# Nanobody design against a Pacificimonas flava DUF6538 protein

The target's only cysteine sits in a helix, with a glutamate just before it and a lysine one turn further on. The site covers this helix face and the neighbouring strands and loops of a DUF6538 domain-containing protein from Pacificimonas flava, of which the sequence below may be a single domain. Nothing was measured in a lab: the structures were predicted, and each outcome was judged from a computed assessment of the interface.

Target sequence: MPGPWPHPRSGMFYFRKAIPKDLRPWFEGRHEVKISLQTSDLELARARYAELDAECRQKLILAKSASSHT

Starting nanobody: QVQLVESGGGLVQPGRSLRLSCAASGYSLSLSQDAWYRQAPGKQRELVASIISTGSTNYADSVKGRFTISRDNGKNTVYLQMNSLKPEDTAVYYCNVDENEYWGQGTQVTVSS

Modelled complex:
């Protein structure tokens, strides 16, 4: 599900993205990237989500490249 | 494995400035939420400022316009620039990464004439 995830108790939005098992070493062993977007305003959450999503996708691309050369 | 090392605290007069640093090792700040919290004696720890890795920031009302959080990805370091310091800013300041996941040991800031 692409898009901000609303925390069920607070309504605060989060960025959440699962990390494939074989790429977790490049993410300090994390199973997912989970970062508070620090807002309950969906429009602002979507803007912050887009920025984090771009950064996360870039890191995944680099991790895929690194794992292919091992 | 993960270490957060704070520095830059001290004793200063009201109206002066301090810059706190938090250097991270064993964890990349490129995809994280970094924050500064503070705790005055007898009070609960409170959020002062936070930044997500793309540069979006959030501040406690009591410090807006006076404090600035920033990050240097090349040094894996997050900063807190504290201007126009007041006695009520006296506290131990803690670096935090990914909400409650990682904490530094704290650095004392004392604002007193």
């Amino acid at each position: 599900m692409p898009g901000p995830w609303p925390h069920p108790r607070s309504g605060m939005f989060y960025f959440r993205k699962a990390i494939p098992k074989d790429l977790r070493p490049w993410f300090e062993g994390r199973h997912e990237v989970k970062i508070s977007l620090q807002t309950s305003d969906l429009e602002l959450a979507r803007a912050r989500y887009a920025e984090l999503d771009a950064e996360c996708r870039q890191k995944l691309i680099l991790a895929k490249s690194a794992s292919s050369h091992t | 494995q993960v270490q957060l090392v704070e520095s830059g605290g001290g004793l200063v007069q009201p109206g002066r400035s301090l810059r706190l640093s938090c250097a991270a090792s064993g964890y990349s700040l490129s995809l994280s939420q970094d924050a500064w919290y503070r705790q005055a004696p007898g009070k609960q720890r409170e959020l002062v400022a936070s930044i997500i890795s793309t540069g979006s920031t959030n501040y406690a009302d009591s410090v807006k316009g006076r404090f600035t959080i920033s990050r240097d990805n090349g040094k894996n370091t997050v900063y807190l620039q504290m201007n126009s310091l007041k006695p009520e800013d006296t506290a131990v300041y803690y670096c935090n990464v990914d909400e409650n996941e990682y904490w530094g040991q704290g650095t004392q800031v004392t604002v007193s004439s």

Numbering is sequential along each chain and follows no antibody scheme. Each candidate was built on the current lead, the best design up to that point, and compared with it.

## CDR1 and CDR2 along the helix

The first candidate combined L31N in CDR1 with S53Y in CDR2, and it ranked lower than the starting design. The binder's L31 had lain against the target's E55, C56 and K59, with its backbone hydrogen-bonded to target R30, while binder S53 had hydrogen-bonded to E55. The variant could not be placed reliably. Asparagine offers less nonpolar surface than leucine and tyrosine needs far more room than serine, so either swap could have been responsible.

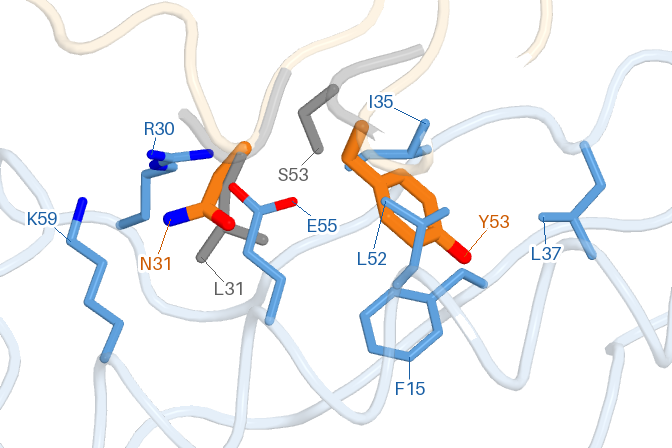
L31N and S53Y overlaid on the earlier pose near target R30, E55 and K59, with old side chains in gray, new ones in orange and target residues in blue. Each close-up shows one of several predicted models, with close polar atoms joined by dashes; the text goes by what most predictions agree on, which may be fewer bonds.

With N58K in CDR2, predicted affinity was essentially unchanged. Asparagine and lysine both only grazed the target's Q38, so the added positive charge apparently found no partner. The starting design remained the current lead.

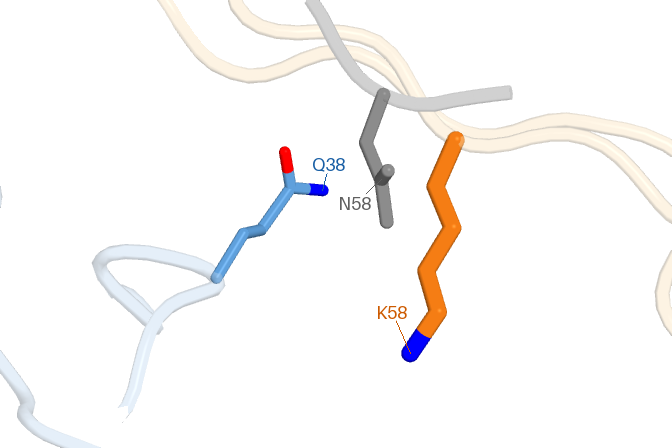
N58K beside the target's Q38.

Pairing L31D with S56K, in CDR2, made predicted affinity fall sharply. The leucine's helix contacts and binder S56's contact with target R48 gave way to an uncertain pose. Both swaps may have brought like charges together, aspartate near the target's E55 and lysine near its R48, but their effects could not be separated.

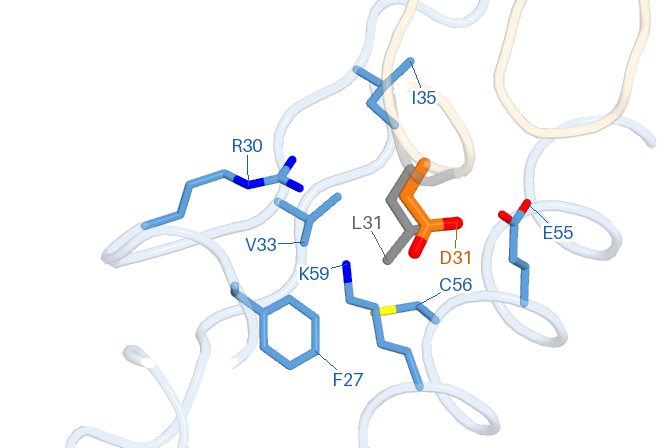
L31D overlaid on the earlier pose, with target F27, R30, E55, C56 and K59.

The candidate carrying S28G in CDR1 and I52P in CDR2 ranked far lower. The backbone of binder S28 had hydrogen-bonded to target E28, and binder I52 had nestled against target I35, R48 and L52. No dependable complex emerged. Glycine loosens a backbone, while proline constrains it and has less nonpolar reach than isoleucine, so either loop may have lost its fit.

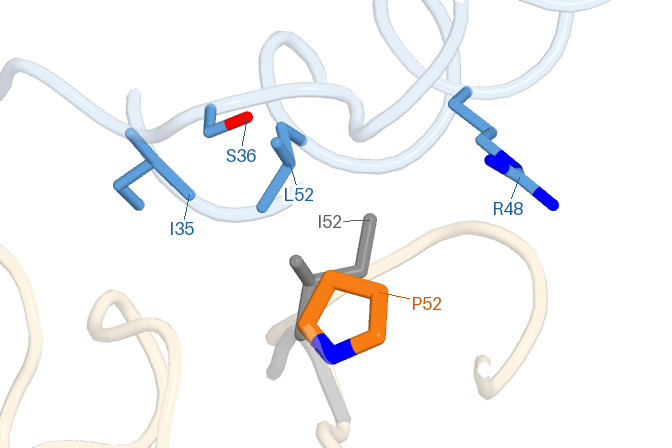
I52P overlaid on the earlier pose, with target I35, S36, R48 and L52.

## Around the target's Q38

S50Y, in CDR2, was predicted to bind worse. The serine had hydrogen-bonded to Q38, in a target loop, and with tyrosine the binding mode became unclear. Tyrosine keeps a hydroxyl but holds it much further from the backbone, probably too far to preserve that bond.

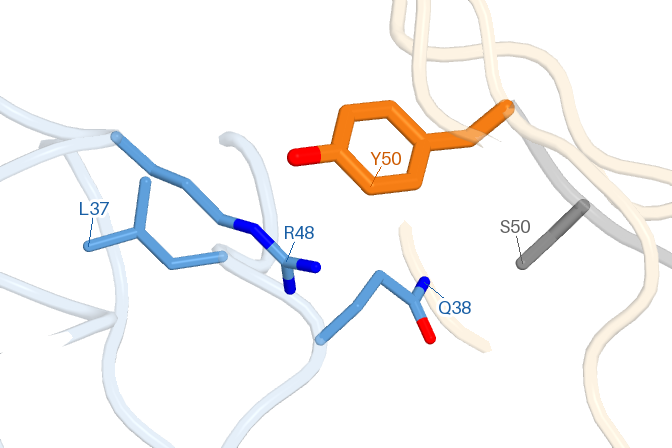
S50Y with the target's L37, Q38 and R48.

D34T in CDR1 together with N58Y ranked higher, and this candidate became the current lead. Binder position 34 had no consistent target contact before or after, and tyrosine at 58 skimmed the target's Q38 just as asparagine had. The contacts did not explain the gain, and neither swap could be credited alone.

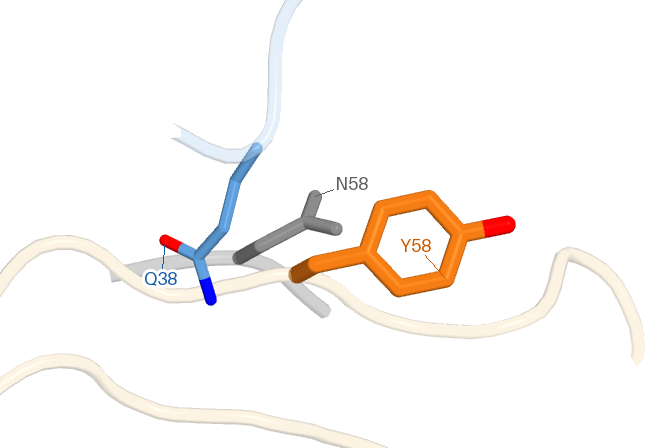
N58Y beside the target's Q38.

## The E55 patch and the loops around it

S53N lowered predicted affinity steeply. The binder's serine had hydrogen-bonded to target E55, whereas the asparagine variant had no well-defined position on the target. An amide can also donate a hydrogen bond, so serine's size and geometry probably mattered more than polarity alone.

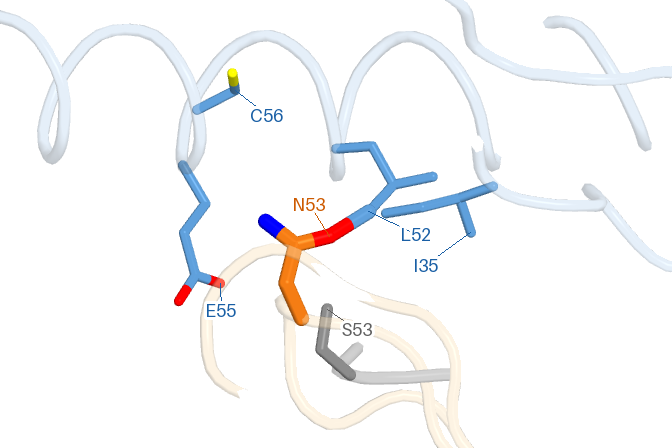
S53N with the target's I35, L52, E55 and C56.

S28A on its own was predicted to bind much worse. The lead's bond to target E28 came from this residue's backbone, which alanine retains, yet the variant's placement was unreliable. The contacts offered no explanation, though the serine hydroxyl may help shape CDR1.

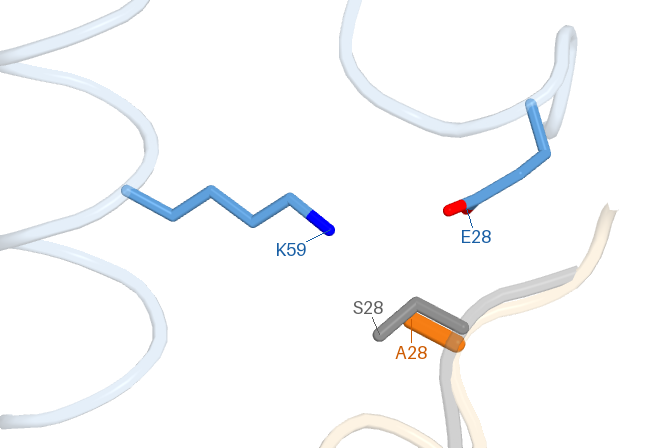
S28A overlaid on the earlier pose, with target E28 and K59.

Another CDR1 swap, S32I, ranked far below the current lead. The serine had only brushed the target's I35, on a strand, and isoleucine left the docking in doubt. A slight contact need not mean spare room: the branched side chain may have crowded the strand or distorted the binder's loop.

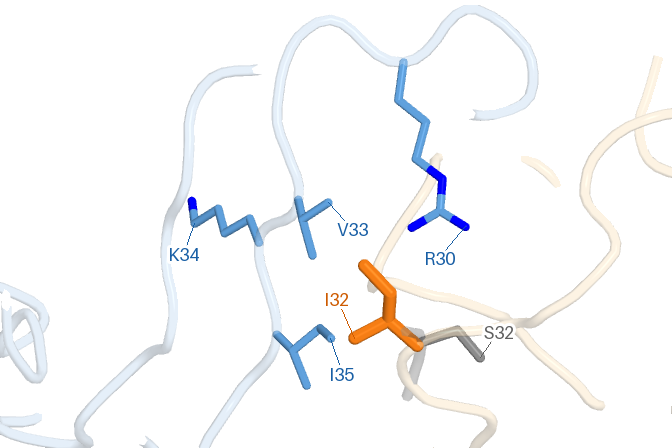
S32I overlaid on the earlier pose, with target R30, V33, K34 and I35.

For L31G, predicted affinity fell a long way. In the current lead the leucine rested against the target's F27, E55, C56 and K59, and its backbone hydrogen-bonded to R30 and E55. The glycine variant could not be positioned with any certainty. This single swap suggested that the leucine anchored CDR1, both by covering a partly nonpolar patch and by keeping the backbone less mobile than glycine would.

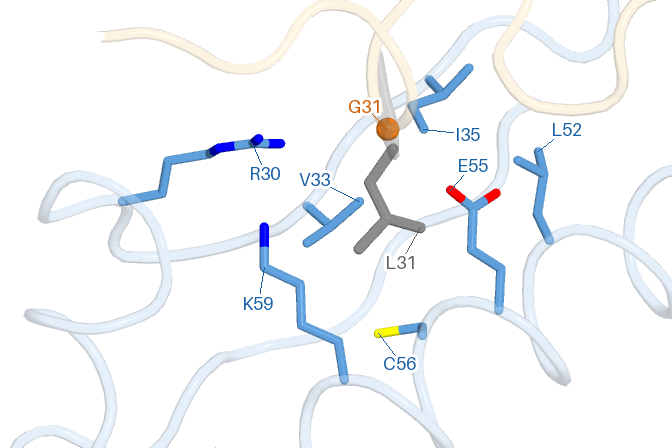
L31G overlaid on the earlier pose, with target R30, V33, E55, C56 and K59.

Y58D combined with D98W, in CDR3, was predicted to bind far worse. Binder Y58 had been in marginal contact with target Q38, and binder D98 with target R30 and K34, and the variant yielded no trustworthy pose. Tryptophan removed a negative charge near two basic residues and added considerable bulk. That was a plausible cause, but the new aspartate at 58 could also have contributed.

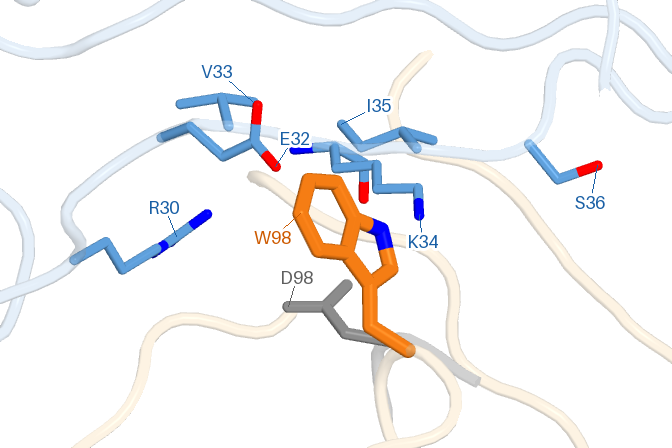
D98W overlaid on the earlier pose, with target R30, K34 and neighbouring residues.

The S53R candidate ranked much lower. Arginine might in principle have turned the serine's hydrogen bond with target E55 into a salt bridge, but no convincing complex was modelled. As with asparagine and tyrosine here, the likeliest reading was that the position had little room for anything larger than serine.

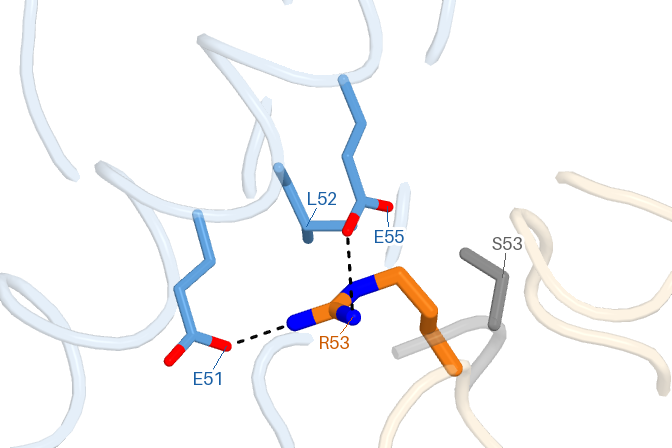
S53R with the target's E51, L52 and E55.

## The rim near E28, R48 and Q38

When S28A was paired with S56Y, predicted affinity fell. The backbone of binder A28 kept the bond to target E28 and added one to R30. Binder S56 had both touched and hydrogen-bonded to target R48; tyrosine still lay against R48, but it now also contacted E51 and hydrogen-bonded there instead. The loss was smaller than for S28A alone, so the tyrosine may have compensated in part, although the extra contacts did not produce a better design.

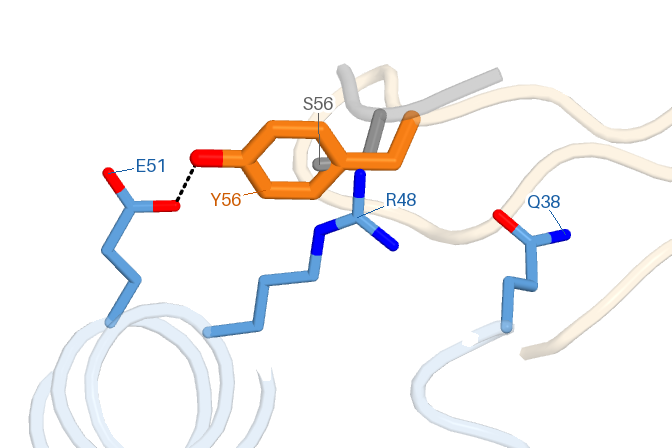
S56Y with the target's Q38, R48 and E51.

Y58L was predicted to bind better and was carried forward, with T34, as the current lead. Leucine met the target's Q38 as lightly as tyrosine had, so the contacts did not account for the improvement. A medium-sized nonpolar side chain may simply have sat more comfortably at this edge.

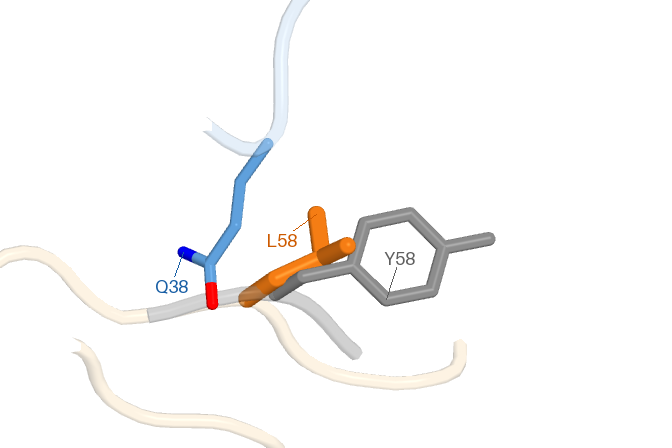
Y58L beside the target's Q38.

Y27E in CDR1 with I51L in CDR2 ranked lower. Binder Y27 had leaned on the target's E28 and R30 and hydrogen-bonded to R30. Glutamate kept only the contact with E28, putting two negative charges close together, and the backbone bond from binder S28 to E28 disappeared. Binder position 51 lost its faint contact with target Q38. A new hydrogen bond from binder S30 to target K59 and a contact from binder I52 to target L52 did not make up the difference. Repulsion was a reasonable suspect, though Y27E was not tested alone.

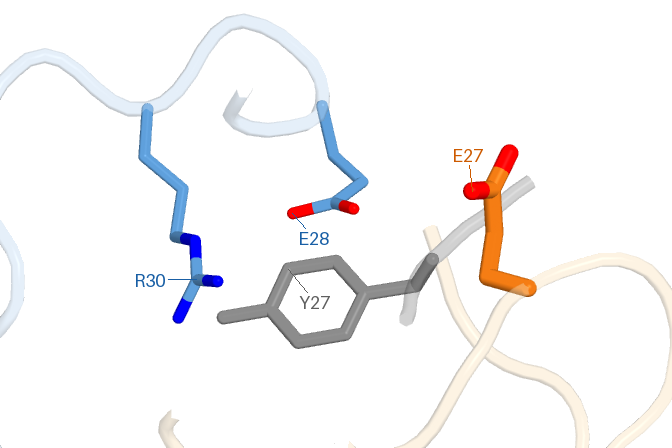
Y27E with the target's E28 and R30.

## The helix face and the adjoining loop

L31F with S56L brought a large fall in predicted affinity. The lead had binder L31 against the target's E55, C56 and K59 and binder S56 hydrogen-bonded to R48, but the variant's pose was unresolved. Phenylalanine is hydrophobic but broader and more rigid than leucine, and leucine at 56 has no side-chain hydrogen-bonding group. Either might have disrupted the fit.

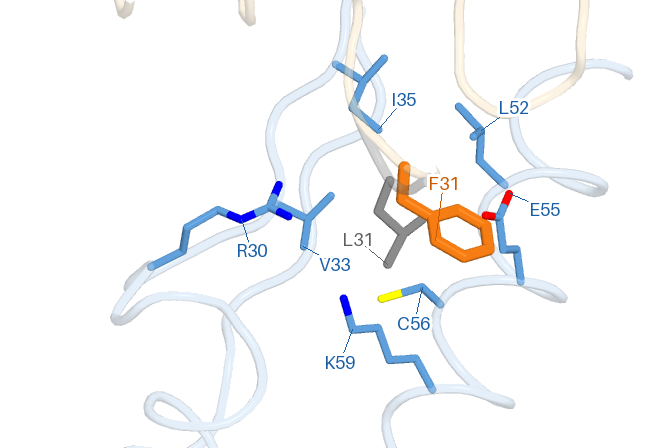
L31F overlaid on the earlier pose, with target R30, V33, E55, C56 and K59.

L31Y with S56Q likewise ranked far lower. The same lead contacts were at stake, and again the prediction settled on no clear arrangement. Glutamine kept binder position 56 polar, though longer. The two results were consistent with an aromatic ring being too bulky at 31, but position 56 had grown in both candidates as well.

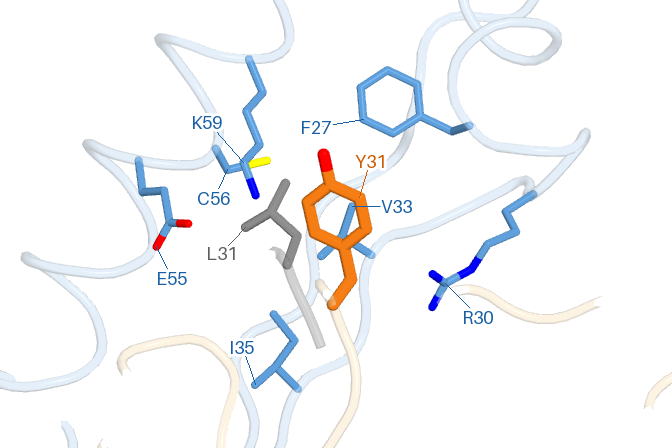
L31Y with the target's F27, R30, E55, C56 and K59.

With Q33R in CDR1 and I51Q, predicted affinity rose, and both swaps were kept. Binder Q33 had only just reached the target's I35, S36 and Q38, whereas arginine lay against Q38 and hydrogen-bonded to it. Binder Q51 stayed at the fringe of Q38, like the isoleucine before it, and binder I52 traded its contact with target I35 for L37 and L52. Arginine's length and hydrogen-bond donors suit a glutamine partner, which made it an appealing explanation, but no candidate separated the two swaps.

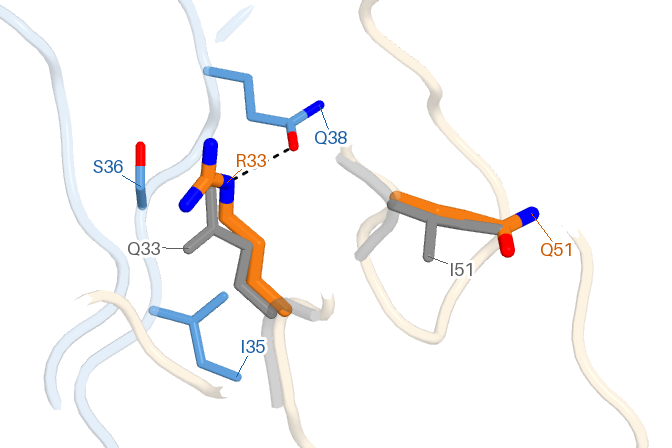
Q33R and I51Q with the target's I35, S36 and Q38.

## The interface as a whole

That last candidate was the best overall. It differed from the start by Q33R, D34T, I51Q and N58L and ranked far higher, although its predicted interface was only moderately confident.

Final nanobody: QVQLVESGGGLVQPGRSLRLSCAASGYSLSLSRTAWYRQAPGKQRELVASQISTGSTLYADSVKGRFTISRDNGKNTVYLQMNSLKPEDTAVYYCNVDENEYWGQGTQVTVSS

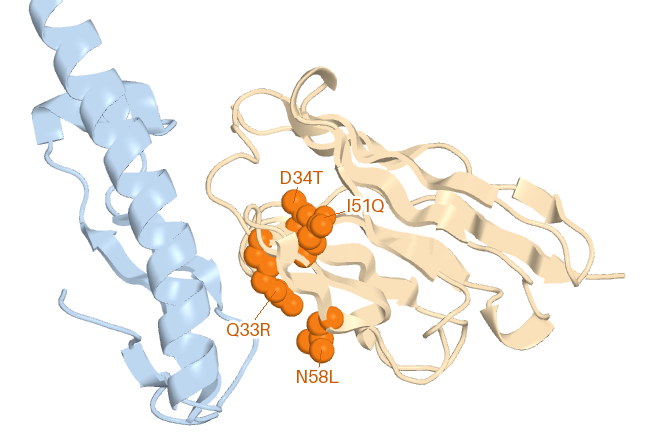
The whole final complex, with the target in pale blue, the binder in pale orange and the side chains that differ from the start as orange spheres.

The predictions favored a compact nonpolar core. Binder L31 covered the target's F27, V33, E55, C56 and K59, and every candidate that replaced it ranked lower, though only glycine was tried alone. Binder I52 met target L37, Q38 and L52, and binder T54 met E51 and L52. Around this core, small hydroxyl side chains were preferred: binder S53 for target E55, S50 for Q38 and, on weaker evidence from paired swaps, S56 for R48.

At the edges, the predictions favored keeping binder Y27 and S28 against the target's E28–R30 loop, and surrounding target Q38 with a long hydrogen-bond donor at 33 and leucine at 58. T34 and Q51 belonged to successful pairs, but their own contributions were unknown. In the final model's CDR3, D98 formed a salt bridge with target R30, and E99, never varied, hydrogen-bonded to target Y14.

The predictions argued against enlarging binder S32, S50 or S53, and against reducing S28 to alanine or L31 to glycine. Paired swaps also cautioned against an acid beside target E28, proline at binder position 52, a polar or aromatic side chain at 31 and tryptophan in place of D98.